Antibody recognition of a resolvase-type recombinase domain

The target was a protein from Streptomycetaceae containing a resolvase/invertase-type recombinase catalytic domain, and the binder was an antibody Fv.

Target sequence: MRSAITYLCTDDKVSRPLMTGWCEQRAADENIPVTETVLDTDELLPLAERPGWKHAMALVESGDVVMVVTLDRTMLAAWRKDWDRLAASVAEHGAVLVTHRTPVPSIPPTDGAQQLPLVPAVPPVVELASTGAQR

Starting Fv: VH: QVQLVESGGGLVQPGRSLRLSCAASGFTFGIYYMHWVRQVPGKGLEWVSGITFLGSKTVYADFVKGRFTIARDNAKNSLFLQMNSLRAEDTALYYCAKINFFLLEGDDNNNVWGQGTTVTVSS VL: AIQMTQSPSSLSASVGDRVTITCRTSQTIVSIFNWYQQKPGKAPKLLIYDADKLQSGVPSRFSGSGYGTDFTLTISSLQPEDFATYFCQQVGRLRLAFGQGTKVEIK

The two are predicted to dock like this:
């Protein structure tokens, strides 16, 4: 069974559901179920020291995860070269590292697998926000 | 199509307050970071303030911290800048800008600017 | 705070010239670099995003390069409509910074 995980590195707890929803929709567009949402909060930590990323890589290495979806390359890499190296490393373990922006399809469907159309979730209603300014 | 329209500029005396508004249309407003950027005519661009998708975080340039407050009303597709304790050096053209830190796929380019609203702080 | 320095602050050039503008940042933590063109009385127009990607509708004579702290905008053959001011921009997660601008004038 093919599965996906989502990964975010952010300390913005309020925006996380919106960001996660975009990543989940990307996996849903390929009919790949998301089995786990992986989170880190300290973007200044090197990847090797991030508890969430270490866990994500362990799931990739186990062979059950075929897709890792993040919001943007900047969740994992400052520069495109670093992203490309990381994506190659994930590919060595039989998975694909993508952003929610990566065009569909990113991986071939499993031969003979049944894929049912997913009804897209209604995008989250964006809540009003205020920092003390009058509106 | 995608449009940002600033309003609320004008001539005010030093020490007074002014509130700028920015009306957004042609895109889903509540899924983008928004910014205020100012420019003295003939001079460079200065970032003033930014706000996250839901307004959970706000950030300010040092020269305005404590005096300016950024806010958004996603239900009304609106961005605001409350400017208190205005100084002569705050005189500028103020832009509302959609500048995307996250490179969202499937969207047109996310860098959209309004035409600006002029603030003049003078005795 | 991020410090951005453009070079040169102004230059004079002829139609057909190759023009190179550089931008240096004091910090490497920001991953998005953009270049803008601005003409008098107009809002800035995006030319290059993410260091080297050409914005839709921008002529291919514009190109960007760089990584780390040093970024370059190149106009391979200057055209009459390219006389303008050019700005680099660094987009951080919570903050933006702009270079001071480079005015490109006709010689």
């Amino acid at each position: 069974m093919r599965s996906a995980i989502t990964y975010l590195c952010t300390d913005d707890k309020v925006s996380r559901p919106l960001m996660t929803g975009w990543c989940e929709q990307r996996a849903a567009d390929e009919n790949i179920p998301v089995t786990e949402t992986v989170l880190d909060t300290d973007e200044l930590l090197p990847l090797a020291e991030r508890p969430g990323w270490k866990h994500a890589m362990a799931l990739v290495e186990s062979g059950d995860v075929v897709m890792v979806v993040t919001l943007d390359r900047t969740m994992l890499a400052a520069w495109r070269k670093d992203w490309d190296r990381l994506a190659a490393s994930v590919a060595e373990h039989g998975a694909v590292l993508v952003t929610h922006r990566t065009p569909v399809p990113s991986i071939p469907p499993t031969d003979g697998a049944q894929q049912l159309p997913l009804v897209p979730a209604v995008p989250p209603v964006v809540e009003l926000a205020s920092t003390g300014a009058q509106r | 199509q995608v449009q940002l329209v600033e309003s609320g500029g004008g001539l005010v005396q030093p020490g007074r307050s002014l509130r700028l508004s920015c009306a957004a249309s042609g895109f889903t407003f509540g899924i983008y970071y928004m910014h205020w950027v100012r420019q003295v005519p003939g001079k460079g661009l200065e970032w003033v303030s930014g706000i996250t998708f839901l307004g959970s975080k706000t950030v300010y340039a040092d020269f305005v911290k404590g005096r300016f407050t950024i806010a958004r009303d996603n239900a009304k597709n609106s961005l605001f800048l409350q400017m208190n304790s205005l100084r002569a050096e705050d005189t500028a053209l103020y832009y509302c800008a959609k500048i995307n830190f996250f490179l969202l796929e499937g969207d047109d380019n996310n860098n959209v600017w309004g035409q600006g609203t002029t603030v003049t702080v003078s005795s | 705070a991020i410090q951005m320095t453009q070079s040169p602050s102004s230059l004079s050039a002829s139609v057909g010239d190759r023009v190179t503008i550089t931008c240096r940042t004091s910090q490497t933590i920001v991953s998005i670099f953009n270049w803008y063109q601005q003409k008098p009385g107009k809002a800035p127009k995006l030319l290059i995003y993410d260091a080297d990607k050409l914005q839709s509708g921008v002529p291919s004579r514009f190109s960007g390069s760089g990584y780390g702290t040093d970024f370059t905008l190149t106009i391979s053959s200057l055209q009459p409509e390219d006389f303008a001011t050019y700005f680099c921009q660094q987009v951080g997660r919570l903050r933006l910074a702009f270079g001071q601008g480079t005015k490109v004038e006709i010689k």

The site combined a hydrophobic patch (M19, W22, L71, M75) with acidic residues (D11, D12, E43, D72) and basic ones (R73, R80, R101). In the starting model, CDR-H2 lay along the stretch from D11 to W22, CDR-H3 reached the hydrophobic patch and R101, and the light chain met E43, R73, W79 and R80.

Antibody residues carry the prefix H: (heavy) or L: (light), and target residues carry none. Numbering runs sequentially along each chain and follows no antibody scheme. Each trial was compared with the parent sequence, meaning the best design up to that point. All structures and binding effects described here were predicted by computation, not measured in a laboratory.

1. The swaps H:I31E/H:F53N sent computed binding sharply down. In the parent, H:I31 in CDR-H1 rested against W22, and H:F53 in CDR-H2 covered S15, M19 and W22. The variant could not be placed reliably, so its contacts were unknown. Polar side chains probably suited this greasy helix face poorly, though neither swap was tested alone.

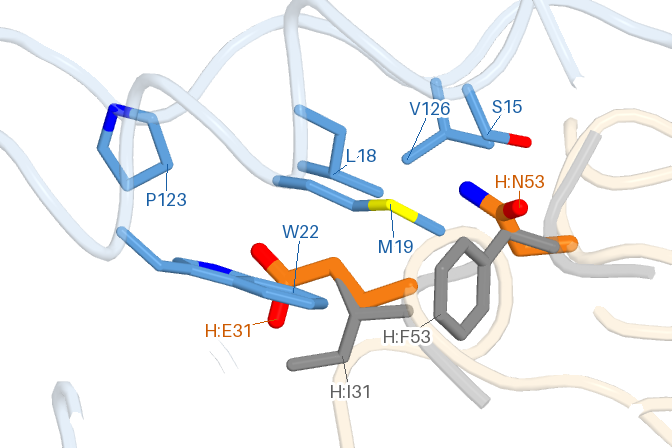
H:I31E/H:F53N overlaid on the parent pose near S15, M19 and W22, with old side chains in gray, new ones in orange and target residues in blue. The close-ups each come from a single predicted structure, whose polar contacts are dashed; only those that persist from model to model count as bonds in the text.

2. With L:D50Y, computed binding fell steeply. The CDR-L2 aspartate had formed salt bridges with R73 and R80 and a backbone hydrogen bond with R80. No dependable model of the new complex emerged, but a bulky, neutral ring was presumably a poor substitute for a carboxylate shared between arginines.

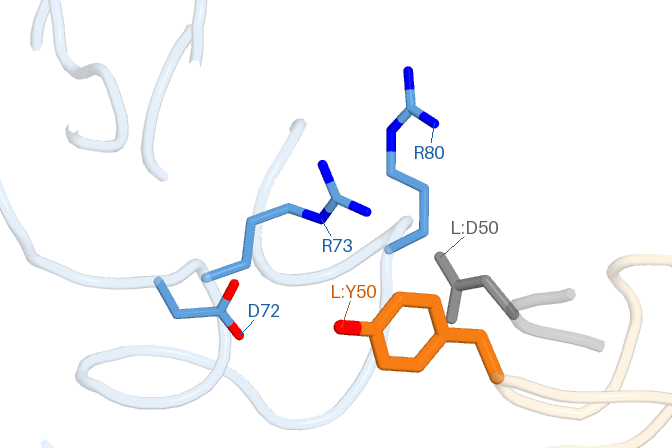
L:D50Y beside D72, R73 and R80.

3. Computed binding went down on making H:F101D in CDR-H3. The phenylalanine had lain against T74, whereas the aspartate only grazed T74 and D72. The antibody moved, and H:L104 lost its contact with W22. Loss of the broad ring was a likely cause, perhaps worsened by bringing an acid near D72.

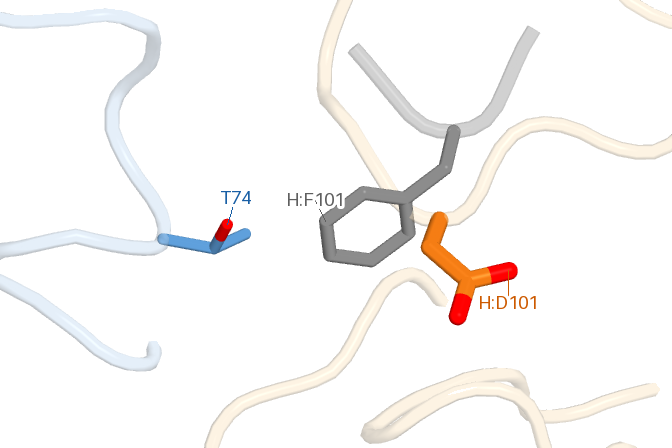
H:F101D next to T74.

4. The combination L:S31I/L:D50N/L:K53R lowered computed binding. L:I31 in CDR-L1 made a contact with W79 that serine had hardly offered, and L:R53, like the lysine before it, put a positive charge near R80. L:N50 hydrogen-bonded to R73 but could not keep the salt bridges, and several heavy-chain contacts lapsed as the Fv shifted. Together with trial 2, this suggested a need for negative charge at L:50.

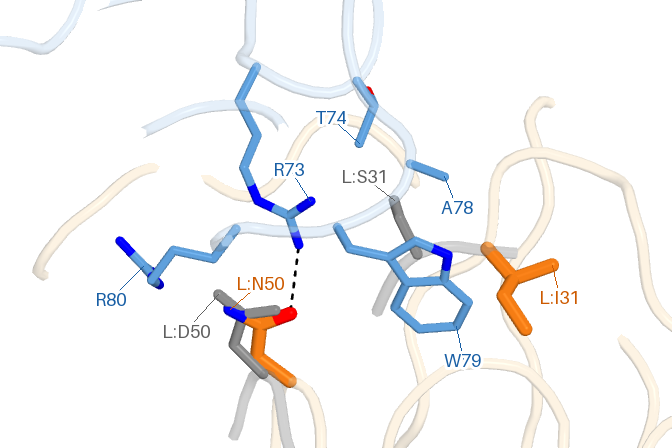
L:D50N and L:S31I among R73, W79 and R80.

5. A large drop in computed binding followed H:L54S/H:S56K/L:I32F. In CDR-H2, H:L54 and H:S56 had both touched V14, and the serine had hydrogen-bonded to D12, while L:I32 had only brushed R73. The variant's placement was too uncertain to interpret. Lost cover on V14 or crowding by the larger residues could have been responsible.

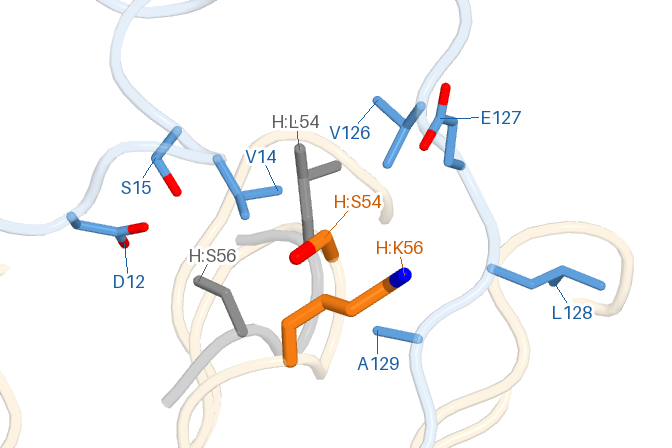
H:S56K and H:L54S overlaid on the parent pose near D12, V14 and S15.

6. Under L:D52W, computed binding declined. This CDR-L2 aspartate had made a salt bridge with R80, which the tryptophan scarcely reached. In the altered pose L:I32 met T74, but H:F53 left S15 and H:L104 left W22. Although aromatic rings can stack on arginine, R80 appeared better served by an opposite charge.

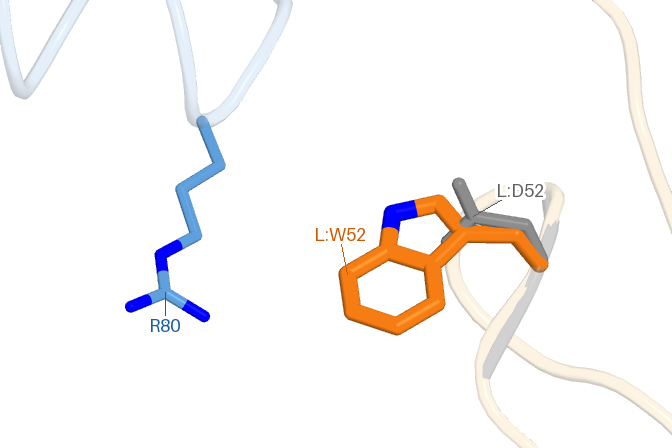
L:D52W at R80, with the parent overlaid on the new pose.

7. H:F102Y/H:E105D/L:R93P brought computed binding far down. In CDR-H3, the tyrosine kept the phenylalanine's contacts with L71, D72 and M75 but lost M19, and H:105 stayed marginal to R101 with either acid. In CDR-L3, proline gave up the arginine's salt bridge with E43 and its hydrogen bond to the C9 backbone. A hydroxyl in a hydrophobic patch or a distorted light-chain loop might have hurt, but the effects could not be separated.

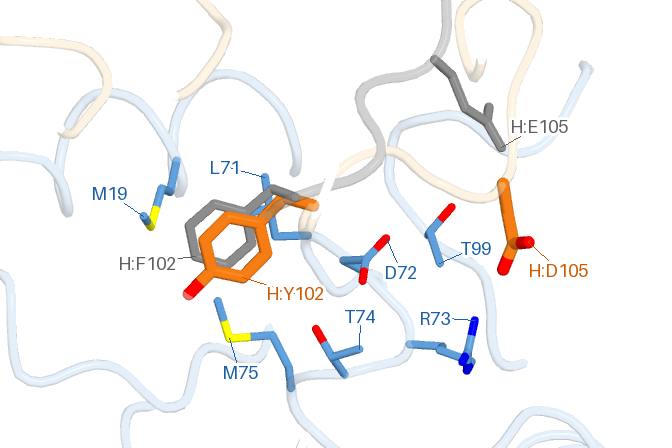
H:F102Y and H:E105D with M19, L71, D72 and M75.

8. The swap H:L103F raised computed binding. The CDR-H3 leucine had engaged only R101, through side-chain contact and a backbone hydrogen bond. Phenylalanine reached W22, L71, H100 and R101 and made a backbone hydrogen bond with D72, so the larger ring seemed to fill the space better. The Fv resettled, bringing L:I29 onto L44 and L:I32 onto T74 while H:F102 left M19 and H:L104 left W22. This variant became the parent sequence.

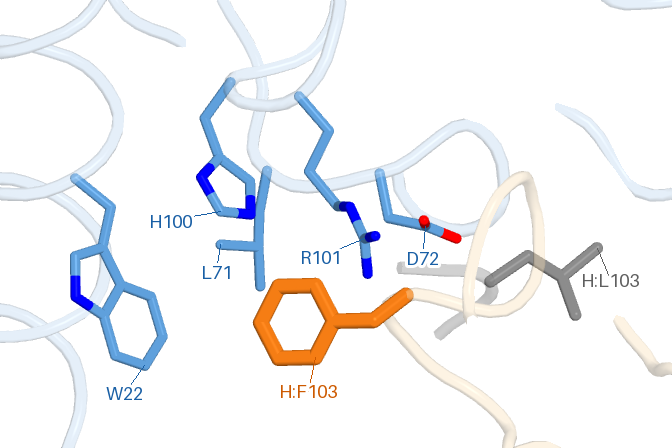
H:L103F among W22, L71, D72, H100 and R101, with the parent overlaid on the new pose.

9. H:E105K left computed binding about level. The glutamate had only skirted R73, R80 and R101, and the lysine gained a backbone hydrogen bond with H100. H:F102 and H:L104 recovered their earlier contacts, but H:F103 lost W22, L71 and D72. Gains and losses apparently cancelled, and the swap was not kept.

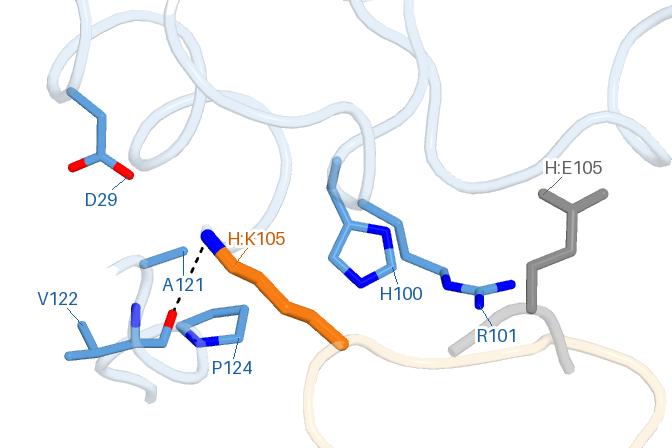
H:E105K near H100 and R101, with the parent overlaid on the new pose.

10. Computed binding went up with H:T52N/H:E105K/H:G106W. Asparagine in CDR-H2 hydrogen-bonded to D12, which threonine had hardly reached. H:K105 made its backbone bond with H100 and leaned on R101, and tryptophan covered W22 and H100 where glycine had no side chain to offer. H:L104 took over W22 and L71 from H:F103. Because the lysine alone had been neutral, the gain probably involved the new hydrogen bond to D12, the added ring or both. All three swaps were carried forward.

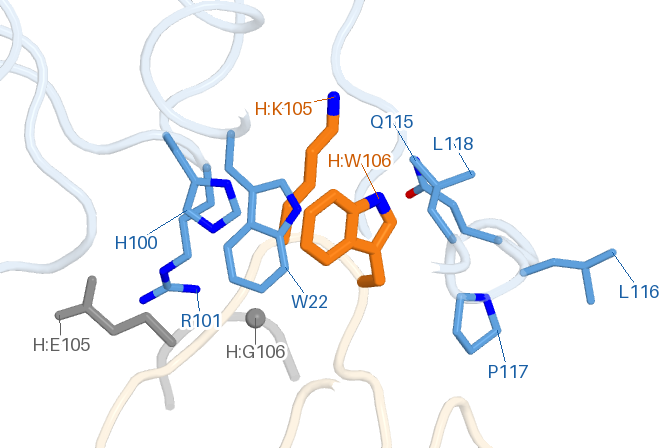
H:E105K and H:G106W beside W22, H100 and R101, with the parent overlaid on the new pose.

11. After H:L54I/H:L104D, computed binding was much lower. Isoleucine touched V14 as leucine had. H:D104, however, traded the leucine's contacts with W22, L71 and H100 for a salt bridge with R101, and H:F102 came away from L71 and M75. The aspartate was the likelier cause, since a new ion pair may not repay the uncovering of a hydrophobic patch.

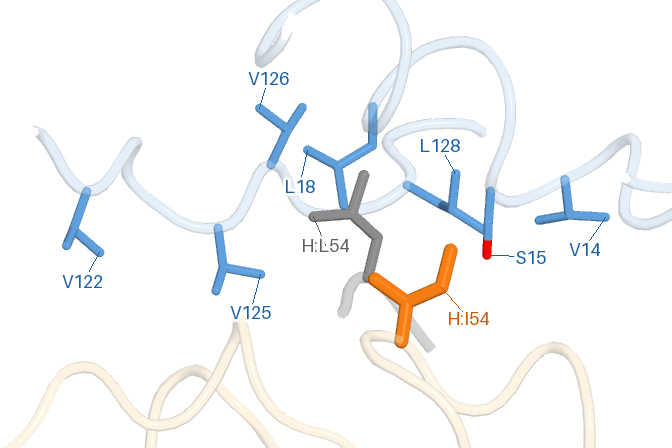
H:L54I near V14, S15 and L18.

12. L:R93N made no appreciable difference to computed binding. In this parent the arginine had hydrogen-bonded to the C9 backbone but no longer paired with E43. Asparagine instead touched and hydrogen-bonded to E43, while L:Y67 gained a hydrogen bond to D82 and H:K57 eased off D11. One polar contact seemed to stand in for another, and the parent was retained.

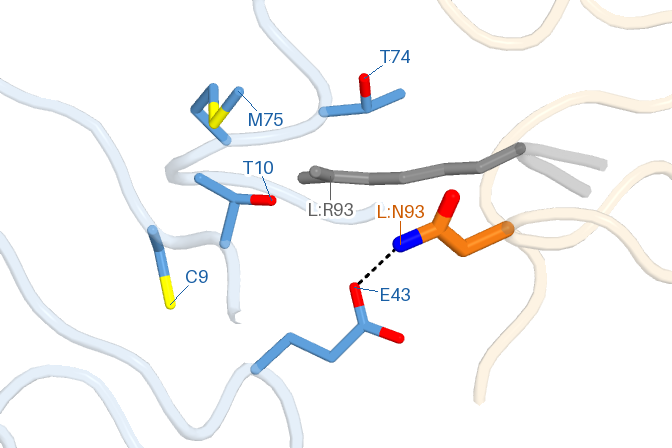
L:R93N near C9, T10 and E43.

13. Pairing the swaps L:V30P/L:R93N moved computed binding up. Valine in CDR-L1 had touched A78, and proline touched T74 as well. L:N93 again left C9 for E43, and L:S31 gained a backbone hydrogen bond with R73. Since L:R93N alone had changed little, the comparison pointed to proline, at least alongside that asparagine, perhaps because its ring held the loop in a suitable shape. Both swaps entered the parent sequence.

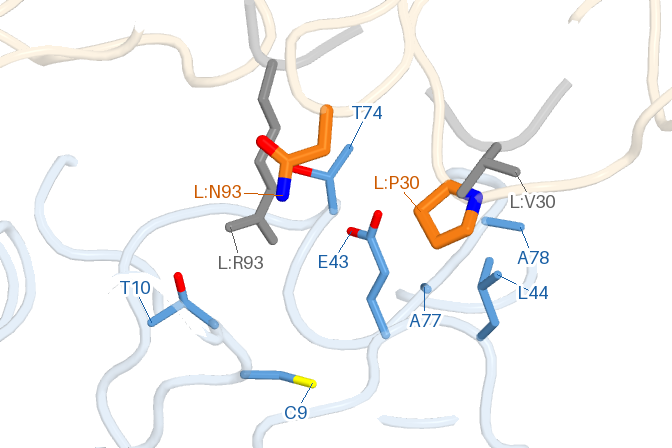
L:V30P and L:R93N with C9, E43, T74 and A78.

14. Computed binding went down heavily with H:F53Y/L:I29T/L:S31D. The tyrosine kept M19 and W22 and added S15. In CDR-L1, however, threonine lost the isoleucine's contact with L44, and aspartate found no lasting partner where serine had bonded with R73. H:S56 and H:F103 also lost hydrogen bonds to D12 and D72. The contacts implicated the light-chain swaps without clearing the tyrosine.

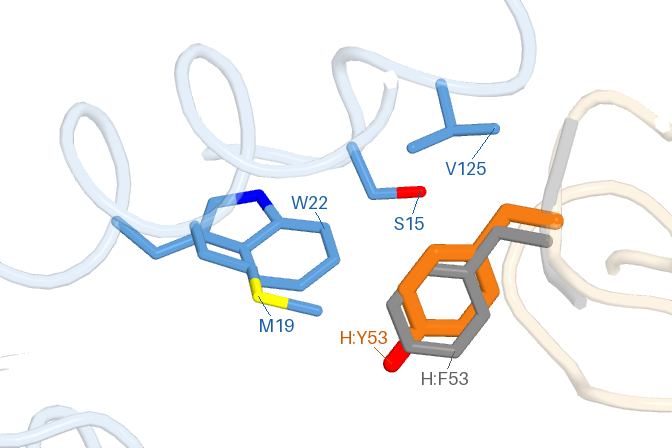
H:F53Y against S15, M19 and W22, with the parent overlaid on the new pose.

15. The set H:F101G/L:K53Y/L:N93F cut computed binding severely. L:Y53 stayed against R80 and replaced a like-charge approach with a hydrogen bond, which looked favorable in itself. But glycine abandoned T74, L:F93 lost touch with E43, and H:F102 slid from L71 and M75 to T74. As in trial 3, removing the H:101 ring may have unsettled CDR-H3.

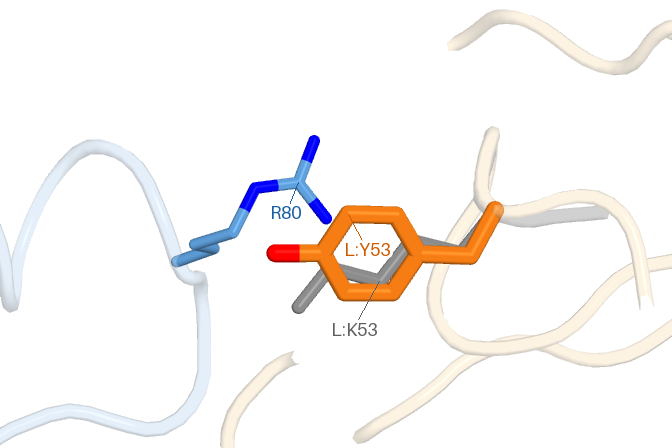
L:K53Y at R80, with the parent overlaid on the new pose.

16. For H:F101E/H:F103M, computed binding fell a long way. Methionine preserved the phenylalanine's contact with R101 and its backbone bond with D72, but not the one with R101. Glutamate, like aspartate earlier, made only glancing contact with D72 and T74 where the ring had rested on T74. This again suggested a need for the H:101 ring, although the methionine may have contributed.

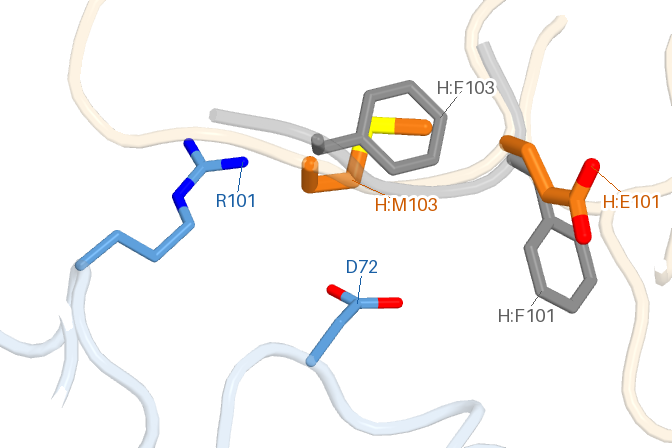
H:F103M and H:F101E near D72 and R101, with the parent overlaid on the new pose.

The best design came from trial 13 and carried H:T52N/H:L103F/H:E105K/H:G106W/L:V30P/L:R93N. Its computed binding was far above that of the starting Fv, and its interface was predicted with confidence.

Final Fv: VH: QVQLVESGGGLVQPGRSLRLSCAASGFTFGIYYMHWVRQVPGKGLEWVSGINFLGSKTVYADFVKGRFTIARDNAKNSLFLQMNSLRAEDTALYYCAKINFFFLKWDDNNNVWGQGTTVTVSS VL: AIQMTQSPSSLSASVGDRVTITCRTSQTIPSIFNWYQQKPGKAPKLLIYDADKLQSGVPSRFSGSGYGTDFTLTISSLQPEDFATYFCQQVGNLRLAFGQGTKVEIK

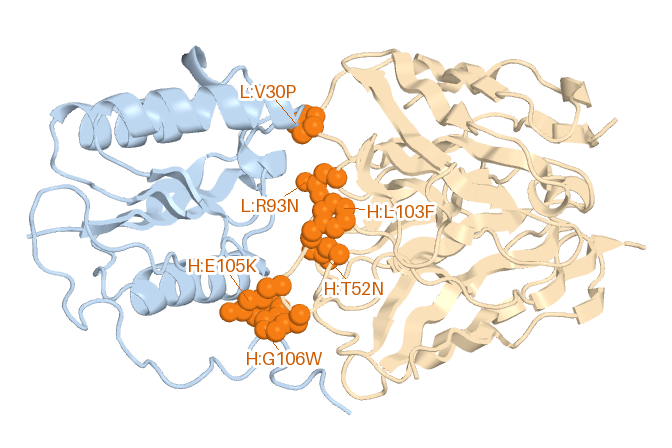
The final complex, with the target in pale blue, the antibody in pale orange and the side chains that differ from the start as orange spheres.

The predictions favored a hydrophobic, largely aromatic CDR-H3, with H:F101 on T74, H:F102 on L71 and M75, H:F103 on R101, and H:L104 and H:W106 over W22 and H100. H:I31, H:F53 and H:L54 extended the nonpolar cover across W22, M19 and V14, while small polar side chains at H:52 and H:56 hydrogen-bonded to D12. On the light chain, the predictions favored aspartates at L:50 and L:52 facing the R73 and R80 pair, and compact nonpolar residues, L:I29 and L:P30, against L44, T74 and A78. H:105 tolerated glutamate or lysine, and L:93 arginine or asparagine.

The clearest changes to avoid were removing either CDR-L2 carboxylate and replacing the H:101 ring with an acid. Polar or charged residues in place of the hydrophobic ones facing W22, V14 or L44 also accompanied large predicted losses, although those were seen only in combination with other swaps.